# Antibody Fv designs against a cyanobacterial DUF4327 protein

The target is a DUF4327 domain-containing protein from Cyanobacteriota: MTQQVTHPMVKMQRQVRSLVDSKIIKPSDSIWKIALLYGDDWSFWKKELIEFGFTMQDPIGDLLAVEAWDEE

The starting Fv, with its heavy chain (HC) and light chain (LC) each numbered sequentially: VH: QVQLVQSGAEVKKPGASVKVSCKASGYSLRSSATHWVRQAPGQGLEWMGWISVIRRKTNYAQKVQGRVTMTADTSTSTAYMDLRSLRSDDTAVYYCARYSDRPGLTVWGQGTTVTVSS VL: DIVMTQTPLSLSVTPGQPASISCKSSQSLVELDGDTDLYWYLQKPGQPPQLLIYEVSNRASGVPDRFSGSGSGTDFTLKISRVEAEDVGIYYCMQSLHGTFTFGQGTKVEIK

This is the structural model for those sequences.
């Protein structure tokens, strides 16, 4: 029996959406702004984002627009 | 395991278009951006752009902006580069490459030779 | 666009001797988090390029420790401590700052 595991980027996306909903950050802010909020964990998240084709200058809205992180 | 396999050599006349394919295996095209890099005979590497399926975005080098279209078909795991209005100085080997989280262009296709001649 | 300038453009080395290749960028490659977006590639004759060094000084998987990268800001160096026959080819530096990519002109390394 295969256990379903939520893709790590789903968790990050939800956290970022919560920050936008709380007006701490804006969808027009660059991804660099969330880097400052993640501290020591940023190294991991940056690598994931870059692999998916993000740059740190891209708007946070582009991150929030992703509908699915795992194709299967 | 992870590999990129490109379509075969093409001979084109000036003004025509060429569409090079790049079939990915061992990973999903959604998981990383696909880059295109070309190399004219006896010359260095020239980056042409990338496509990100998950972002639904492309980014093209200024030199080819307006003449290039990069697409992907996830059902066939194939990325495409379409270069239009070909000129003789578009004669080159065209590579696709995967950008990965071990940062950099880590997996390259074998290259596709495109010759543009009258 | 960020211009990457390599020197020398050609290098002829006696087997077992060191080689050194310089790469200079037209602007700093350092990001806000301190990462530096500088890479080295080797293209052996008749092959596609292969990654040697990422982020200035980190060897890619399977790359021998005779290859080392160093530098900061705008000035970078690739060193081969003892050149071997299989090291022949063209070496390129590359930058990836801001999501656009630029290669240096290449440095051809040959055995004397």
């Amino acid at each position: 029996m295969t256990q379903q595991v939520t893709h790590p980027m789903v968790k990050m996306q939800r956290q970022v959406r919560s920050l936008v909903d709380s007006k701490i950050i804006k969808p027009s802010d660059s991804i660099w702004k969330i880097a400052l909020l993640y501290g020591d964990d940023w190294s991991f998240w940056k690598k994931e984002l870059i692999e998916f084709g993000f740059t740190m200058q891209d708007p946070i809205g582009d991150l929030l627009a992703v509908e699915a992180w795992d194709e299967e | 395991q992870v590999q990129l396999v490109q379509s075969g050599a093409e001979v084109k006349k000036p003004g025509a278009s060429v569409k090079v394919s790049c079939k990915a295996s061992g990973y999903s095209l959604r998981s990383s951006a696909t880059h295109w890099v070309r190399q004219a005979p006896g010359q260095g590497l020239e980056w042409m752009g990338w496509i990100s399926v998950i972002r639904r975005k492309t980014n093209y080098a200024q030199k080819v902006q307006g003449r290039v279209t990069m697409t992907a078909d996830t059902s066939t795991s194939t990325a495409y580069m379409d270069l239009r209005s070909l000129r003789s100085d578009d004669t080159a080997v065209y590579y696709c490459a995967r950008y990965s989280d071990r940062p950099g262009l880590t997996v390259w296709g074998q290259g596709t030779t495109v010759t543009v001649s009258s | 666009d960020i211009v990457m300038t390599q020197t020398p453009l050609s290098l002829s080395v006696t087997p077992g001797q060191p080689a050194s290749i310089s790469c200079k960028s037209s602007q700093s490659l350092v990001e806000l988090d301190g990462d530096t977006d500088l890479y080295w590639y080797l293209q052996k004759p008749g092959q596609p390029p292969q990654l040697l060094i990422y982020e200035v000084s980190n060897r890619a998987s399977g790359v021998p420790d005779r290859f080392s990268g160093s530098g900061s800001g705008t000035d970078f160096t690739l060193k081969i401590s003892r050149v071997e026959a299989e090291d022949v080819g063209i070496y390129y530096c590359m930058q990836s700052l801001h999501g656009t990519f630029t290669f240096g002109q290449g440095t051809k390394v040959e055995i004397k």

All structures and binding outcomes here are computational predictions, and none comes from an assay.

## Design 1

What consequence do HC Y99I and LC E31Y have for binding? Essentially none is predicted, so the starting design is retained.

HC I99 keeps the tyrosine's contact with target I50 and adds E51. LC E31 lies against target W32 and forms a salt bridge with K46, whereas LC Y31 rests on target M56 and Q57. Meanwhile, LC D37 gains a salt bridge to K46, which may compensate for the lost one.

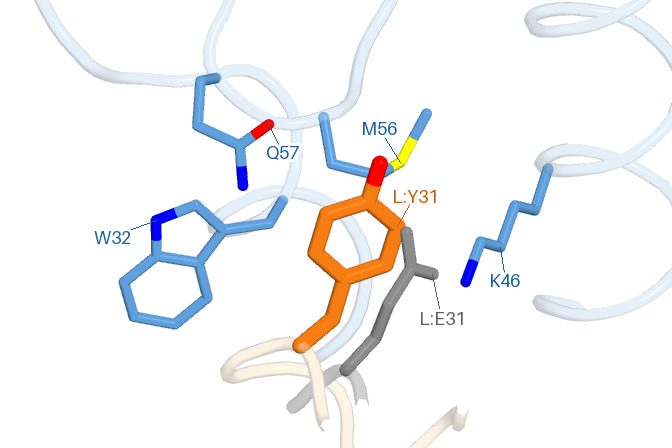
LC E31Y with target W32, K46, M56 and Q57, showing the old side chain in gray, the new one in orange and target residues in blue. These views use one predicted model apiece and draw its polar contacts as dashes; a bond that most other predictions lack is treated as absent in the text.

## Design 2

Do HC R55Y and LC H98Y make this Fv a weaker binder? No, predicted binding is about the same, and neither is kept.

HC R55 forms salt bridges with target D58 and D62 and a hydrogen bond to the G53 backbone. Tyrosine gives these up but hydrogen-bonds to both aspartates and stays against G53 and F54, apparently a fair exchange. LC position 98 touches target Q57 with either ring.

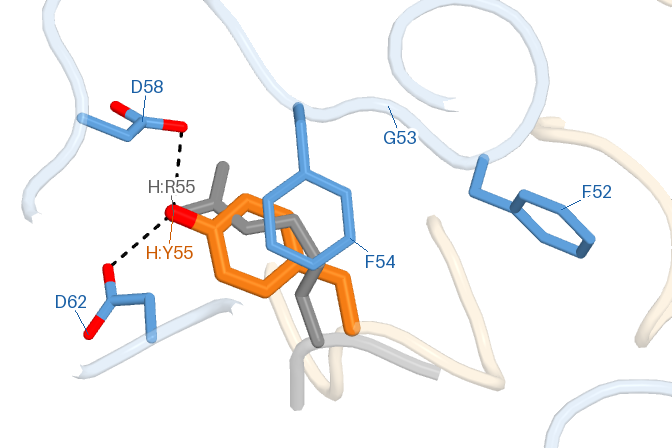
HC R55Y with target F52, G53, F54, D58 and D62.

## Design 3

Is the binder improved by HC S52G and HC S100G? It appears not; predicted binding worsens, and both are dropped.

HC S52 hydrogen-bonds to the backbone of target F52, while HC S100 only grazes target E51. The variant cannot be placed reliably on the target. Losing the hydrogen bond or loosening the loops with glycine could explain this, but the two substitutions cannot be judged separately.

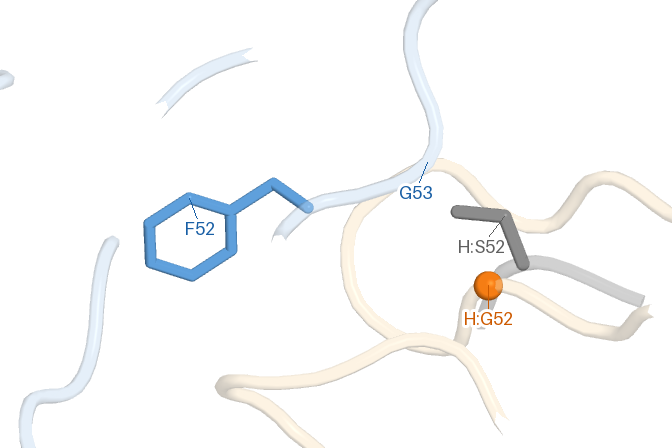
HC S52G beside target F52 and G53.

## Design 4

What happens to binding when the Fv carries HC D101Q? It is predicted to stay level, so the starting design stands.

HC D101 sits close to target E48 and E51, acid against acids. Glutamine removes that repulsion, hydrogen-bonds to E48 and preserves the bond from its own backbone to E51. The chemistry looks more suitable, and the contacts do not explain why no gain follows.

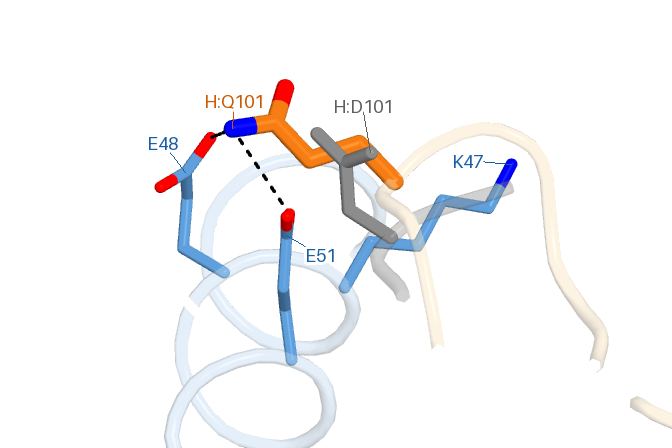
HC D101Q with target K47, E48 and E51.

## Design 5

Does LC E31R do anything to binding at all? Yes, it greatly weakens predicted binding and is discarded.

LC E31 joins LC D33 and LC D35 in an acidic cluster around target K46. Arginine reverses the charge, probably turning attraction to that lysine into repulsion, although no dependable bound structure emerges to show it.

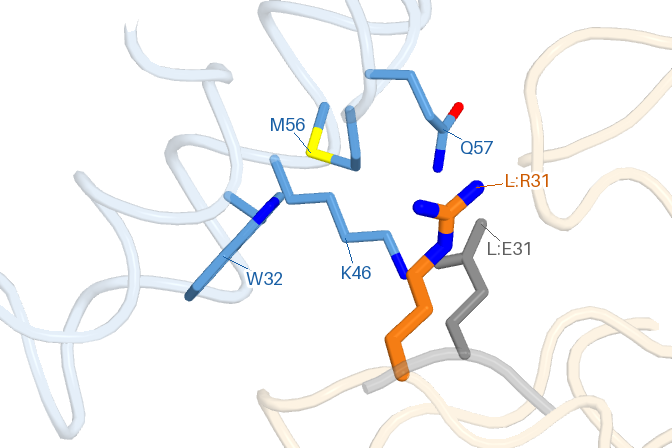
LC E31R with target W32, K46, M56 and Q57.

## Design 6

Which better describes the HC R56G variant: stronger than the best design so far, or weaker? Neither; it is predicted to bind equivalently and is not adopted.

Glycine loses the arginine's salt bridge to target E67. Contacts between HC R30 and target E71, and between LC H98 and target Q57, also disappear. These interactions seem dispensable in this setting.

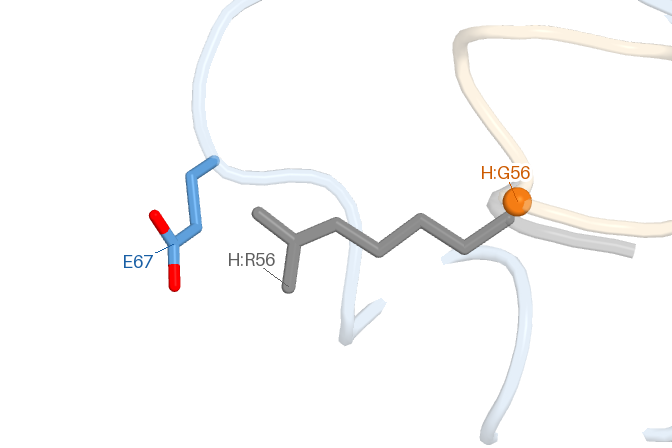
HC R56G beside target E67.

## Design 7

What consequence does LC E31I have for binding? Modelled binding becomes weaker, so the glutamate stays.

Isoleucine might suit target W32, but it cannot pair with target K46, and the variant's placement is uncertain. Tyrosine is tolerated here in design 1, alongside HC Y99I, so a negative charge is not indispensable. Its loss may simply need compensating contacts.

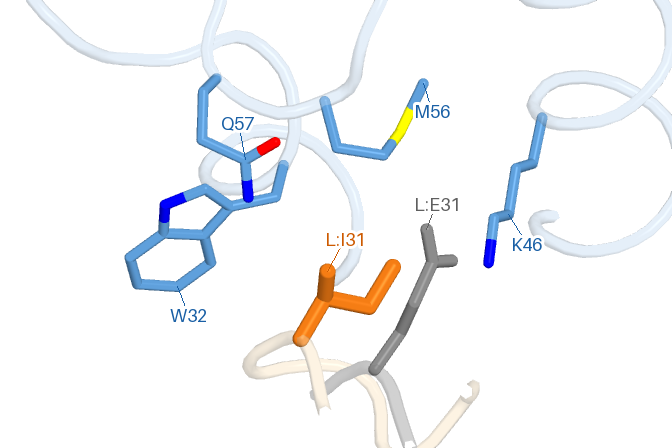
LC E31I with target W32, K46, M56 and Q57.

## Design 8

Does HC A33P make this Fv a weaker binder? No, it is predicted to be a stronger one, and it becomes the best design so far.

HC A33, in CDR-H1, makes a backbone-to-backbone hydrogen bond with target E51. Proline, which has no amide hydrogen, loses that bond and sets its ring against target F52 and G53. This packing, perhaps helped by a stiffer loop, seems worth more than the bond.

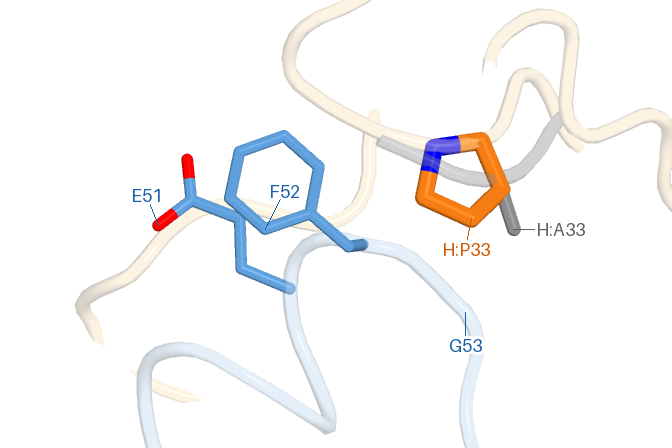
HC A33P with target E51, F52 and G53.

## Design 9

Is the binder improved by HC P33Y and HC W50H? It appears not; predicted binding worsens sharply, and both are rejected.

Tyrosine replaces the compact ring lying on target F52 and G53, and histidine replaces a tryptophan that only brushes G53. No reliable complex results. Crowding by the tyrosine is plausible, but so is a loss of structural support from HC W50.

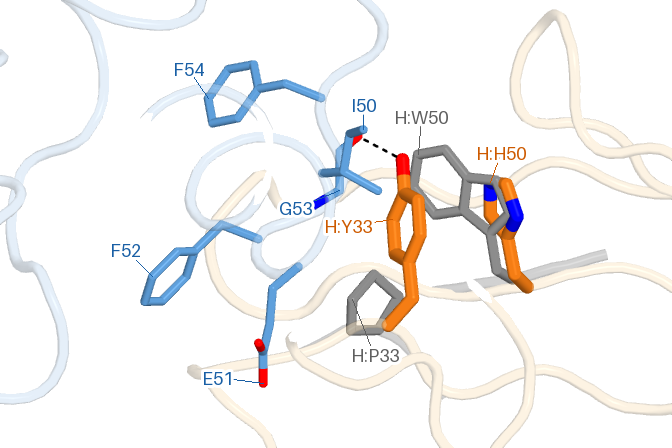
HC P33Y and HC W50H with target I50 through F54.

## Design 10

What happens to binding when the Fv carries LC H98G? It is expected to stay level, and the histidine is retained.

In the best design so far, LC H98 hydrogen-bonds to target Q57, whereas glycine merely skims T55 and Q57. HC S32 and HC R98 also lose their contacts with target E51. This CDR-L3 side chain seems to contribute little.

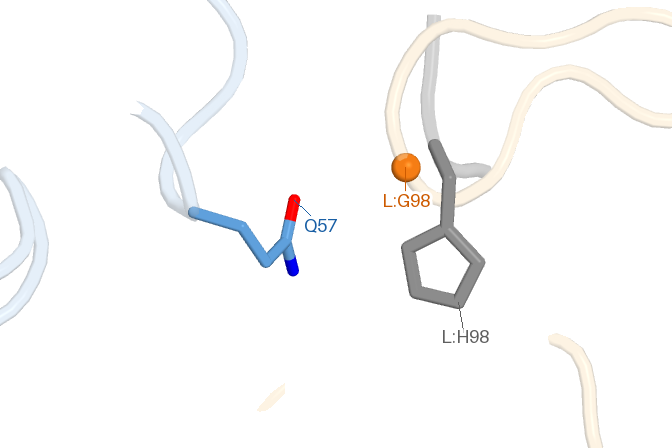
LC H98G beside target Q57.

## Design 11

Do HC G26T and LC D37F do anything to binding at all? Yes, they strengthen it in the prediction, and both are carried forward with HC A33P.

LC D37 has no lasting contact with the target, whereas phenylalanine reaches target I50, a good hydrophobic match. HC position 26 makes no steady contact before or after. The gain comes despite HC R98 and HC D101 losing interactions with target E51. The new packing is the likelier cause, though an indirect effect of the threonine cannot be excluded.

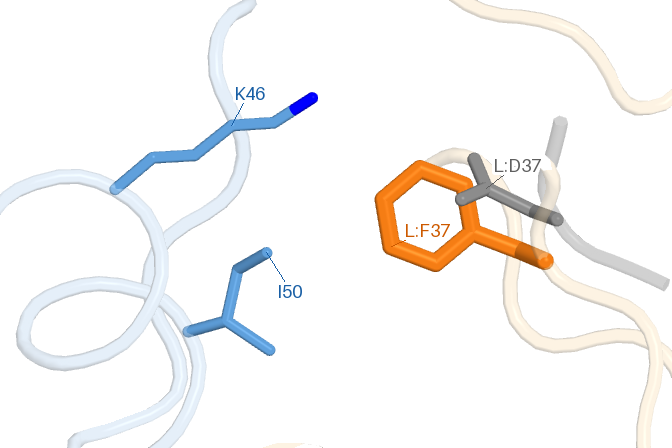
LC D37F with target K46 and I50.

## Design 12

Which better describes the LC D33N variant: stronger than the best design so far, or weaker? It is predicted to be far weaker and is set aside.

LC D33 lies against target W32 and K46 and forms a salt bridge with the lysine. Asparagine has nearly the same shape without the charge, yet the Fv no longer settles into a convincing position. That suggests the charge matters greatly here.

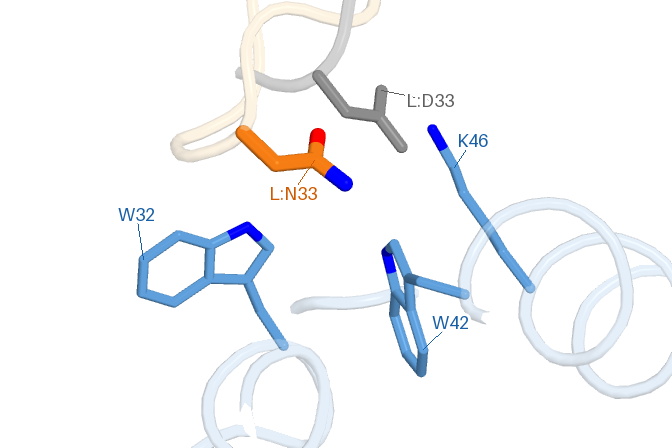
LC D33N with target W32, W42 and K46.

## Design 13

What consequence do HC P33K and LC D33W have for binding? Computed binding becomes much weaker, and neither is kept.

A flexible, charged lysine replaces the proline on target F52 and G53, while a bulky tryptophan removes an acid paired with target K46. Either could be damaging, and there is no trustworthy bound structure to help divide the blame.

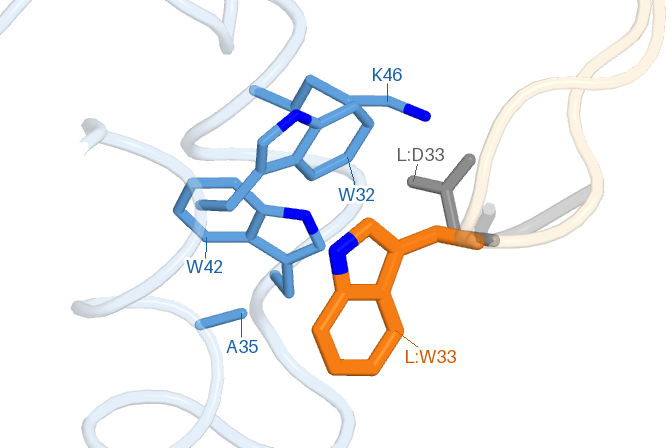
LC D33W with target W32, A35, W42 and K46.

## Design 14

Do HC R55W and HC Y99N make this Fv a weaker binder? Yes, much weaker by prediction, so both are dropped.

The variant's binding position is unresolved. Tryptophan cannot reproduce the salt bridges from HC R55 to target D58 and D62, and it lacks the hydroxyl that tyrosine offers them in design 2. Asparagine also removes the aromatic surface that HC Y99 presents to target I50 and E51. Either change may contribute.

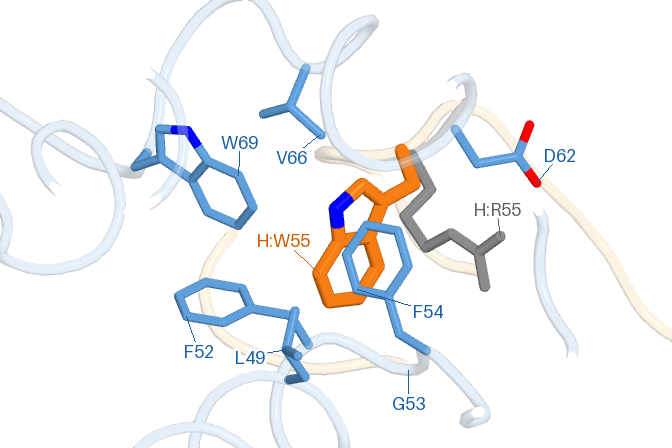
HC R55W, laid onto the earlier design's pose, with target residues including F52, G53, F54 and D62.

## Design 15

Is the binder improved by HC R56Y and HC R102E? It appears not; modelled binding is far worse, and both arginines stay.

Tyrosine reduces the salt bridge with target E67 to a glancing contact. HC R102 rests against target K47, while glutamate finds no steady partner. HC K57 gains a salt bridge to target D58, evidently not enough. Since HC R56 is dispensable in design 6, suspicion falls on the charge reversal near an acidic target helix, though it is not tested alone.

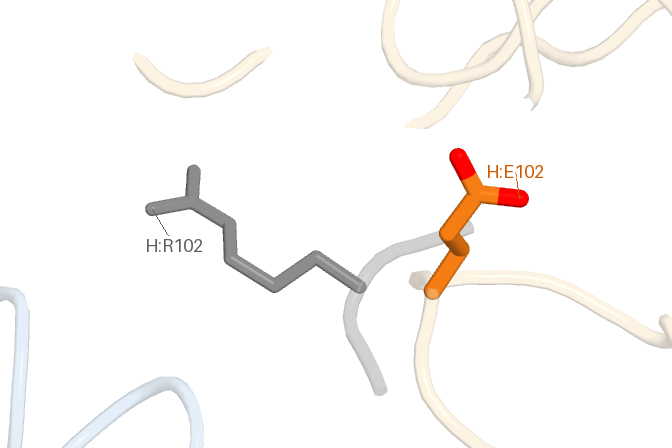
HC R102E, with the old binder laid onto the new pose and no target residue close enough to draw.

## Design 16

What happens to binding when the Fv carries HC S31E and LC D33E? It is predicted to deteriorate severely, and the pair is discarded.

HC S31 lightly touches target E51, F52 and D70, so a glutamate there may be repelled. LC D33E keeps its charge, but the extra length may spoil the fit against target W32 and K46. The complex is too uncertain to support one explanation over the other.

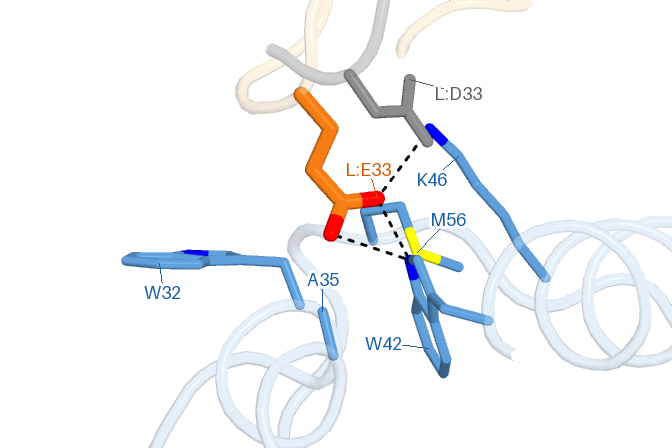
LC D33E with target W32, A35, W42, K46 and M56.

## Design 17

Do HC Y99L and HC D101Q do anything to binding at all? Yes, they strengthen predicted binding, and both are kept.

HC L99 gives up the tyrosine's contacts with target I50 and E51. HC Q101 now lies on I50 and removes a negative charge near E51. Elsewhere, HC S100 gains a hydrogen bond to target E51, HC R102 a salt bridge to target E48, and LC E31 a hydrogen bond to target Q57.

CDR-H3 seems to settle more favorably against the acidic helix. Because HC D101Q alone is neutral in design 4, the gain may depend on the leucine or on the substitutions adopted since.

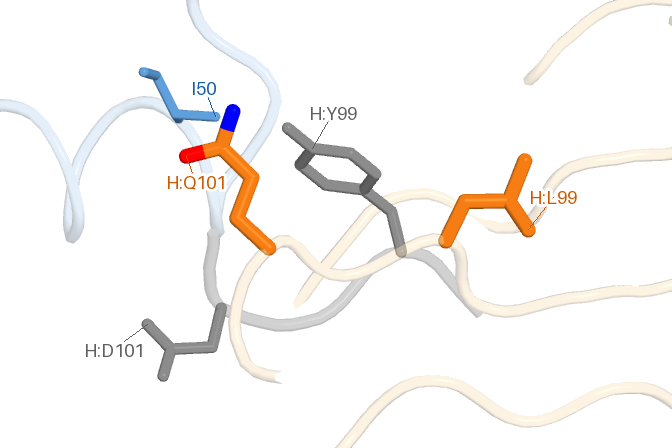
HC D101Q and HC Y99L beside target I50, with the old binder laid onto the new pose.

## The final design

Design 17 is the best overall, with far better predicted binding than the start, although its modelled interface is only moderately certain. It carries HC G26T, HC A33P, HC Y99L, HC D101Q and LC D37F.

Its sequence: VH: QVQLVQSGAEVKKPGASVKVSCKASTYSLRSSPTHWVRQAPGQGLEWMGWISVIRRKTNYAQKVQGRVTMTADTSTSTAYMDLRSLRSDDTAVYYCARLSQRPGLTVWGQGTTVTVSS VL: DIVMTQTPLSLSVTPGQPASISCKSSQSLVELDGDTFLYWYLQKPGQPPQLLIYEVSNRASGVPDRFSGSGSGTDFTLKISRVEAEDVGIYYCMQSLHGTFTFGQGTKVEIK

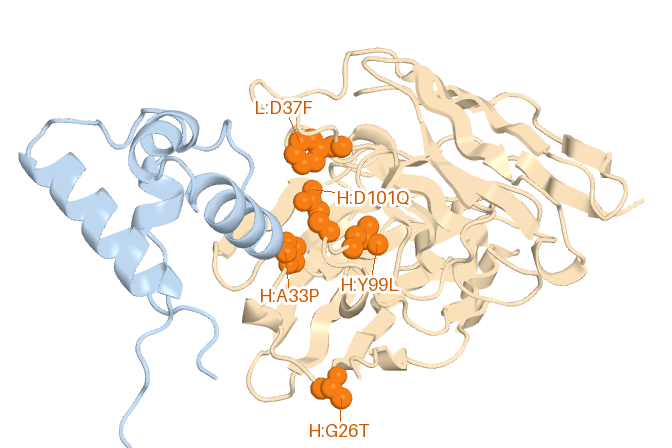
The final complex, with the target in pale blue, the binder in pale orange and side chains that differ from the start as orange spheres.

## What does this target want from a binder?

The predictions favor acids around target K46, supplied by LC E31, LC D33 and LC D35, with the same loop covering target W32. Aspartate at LC position 33 looks especially important, since even asparagine fares badly.

Toward the target's acidic patches, they favor basic or neutral hydrogen-bonding side chains. HC R55 meets target D58 and D62, where tyrosine also appears tolerable. HC R98, HC S100 and HC R102 engage target E51 or E48, with leucine and glutamine favored together at HC positions 99 and 101.

Between these charged regions, they favor nonpolar packing: HC P33 on target F52 and G53, HC I54 on target F52, V66 and W69, and LC F37 on target I50. Of these, only the proline's benefit is isolated.

The predictions argue against arginine or isoleucine at LC position 31 and against replacing LC D33. More tentatively, because the evidence comes from paired substitutions, they disfavor large side chains at HC position 33, tryptophan at HC position 55, glycines at HC positions 52 and 100, and new acids facing the target's own.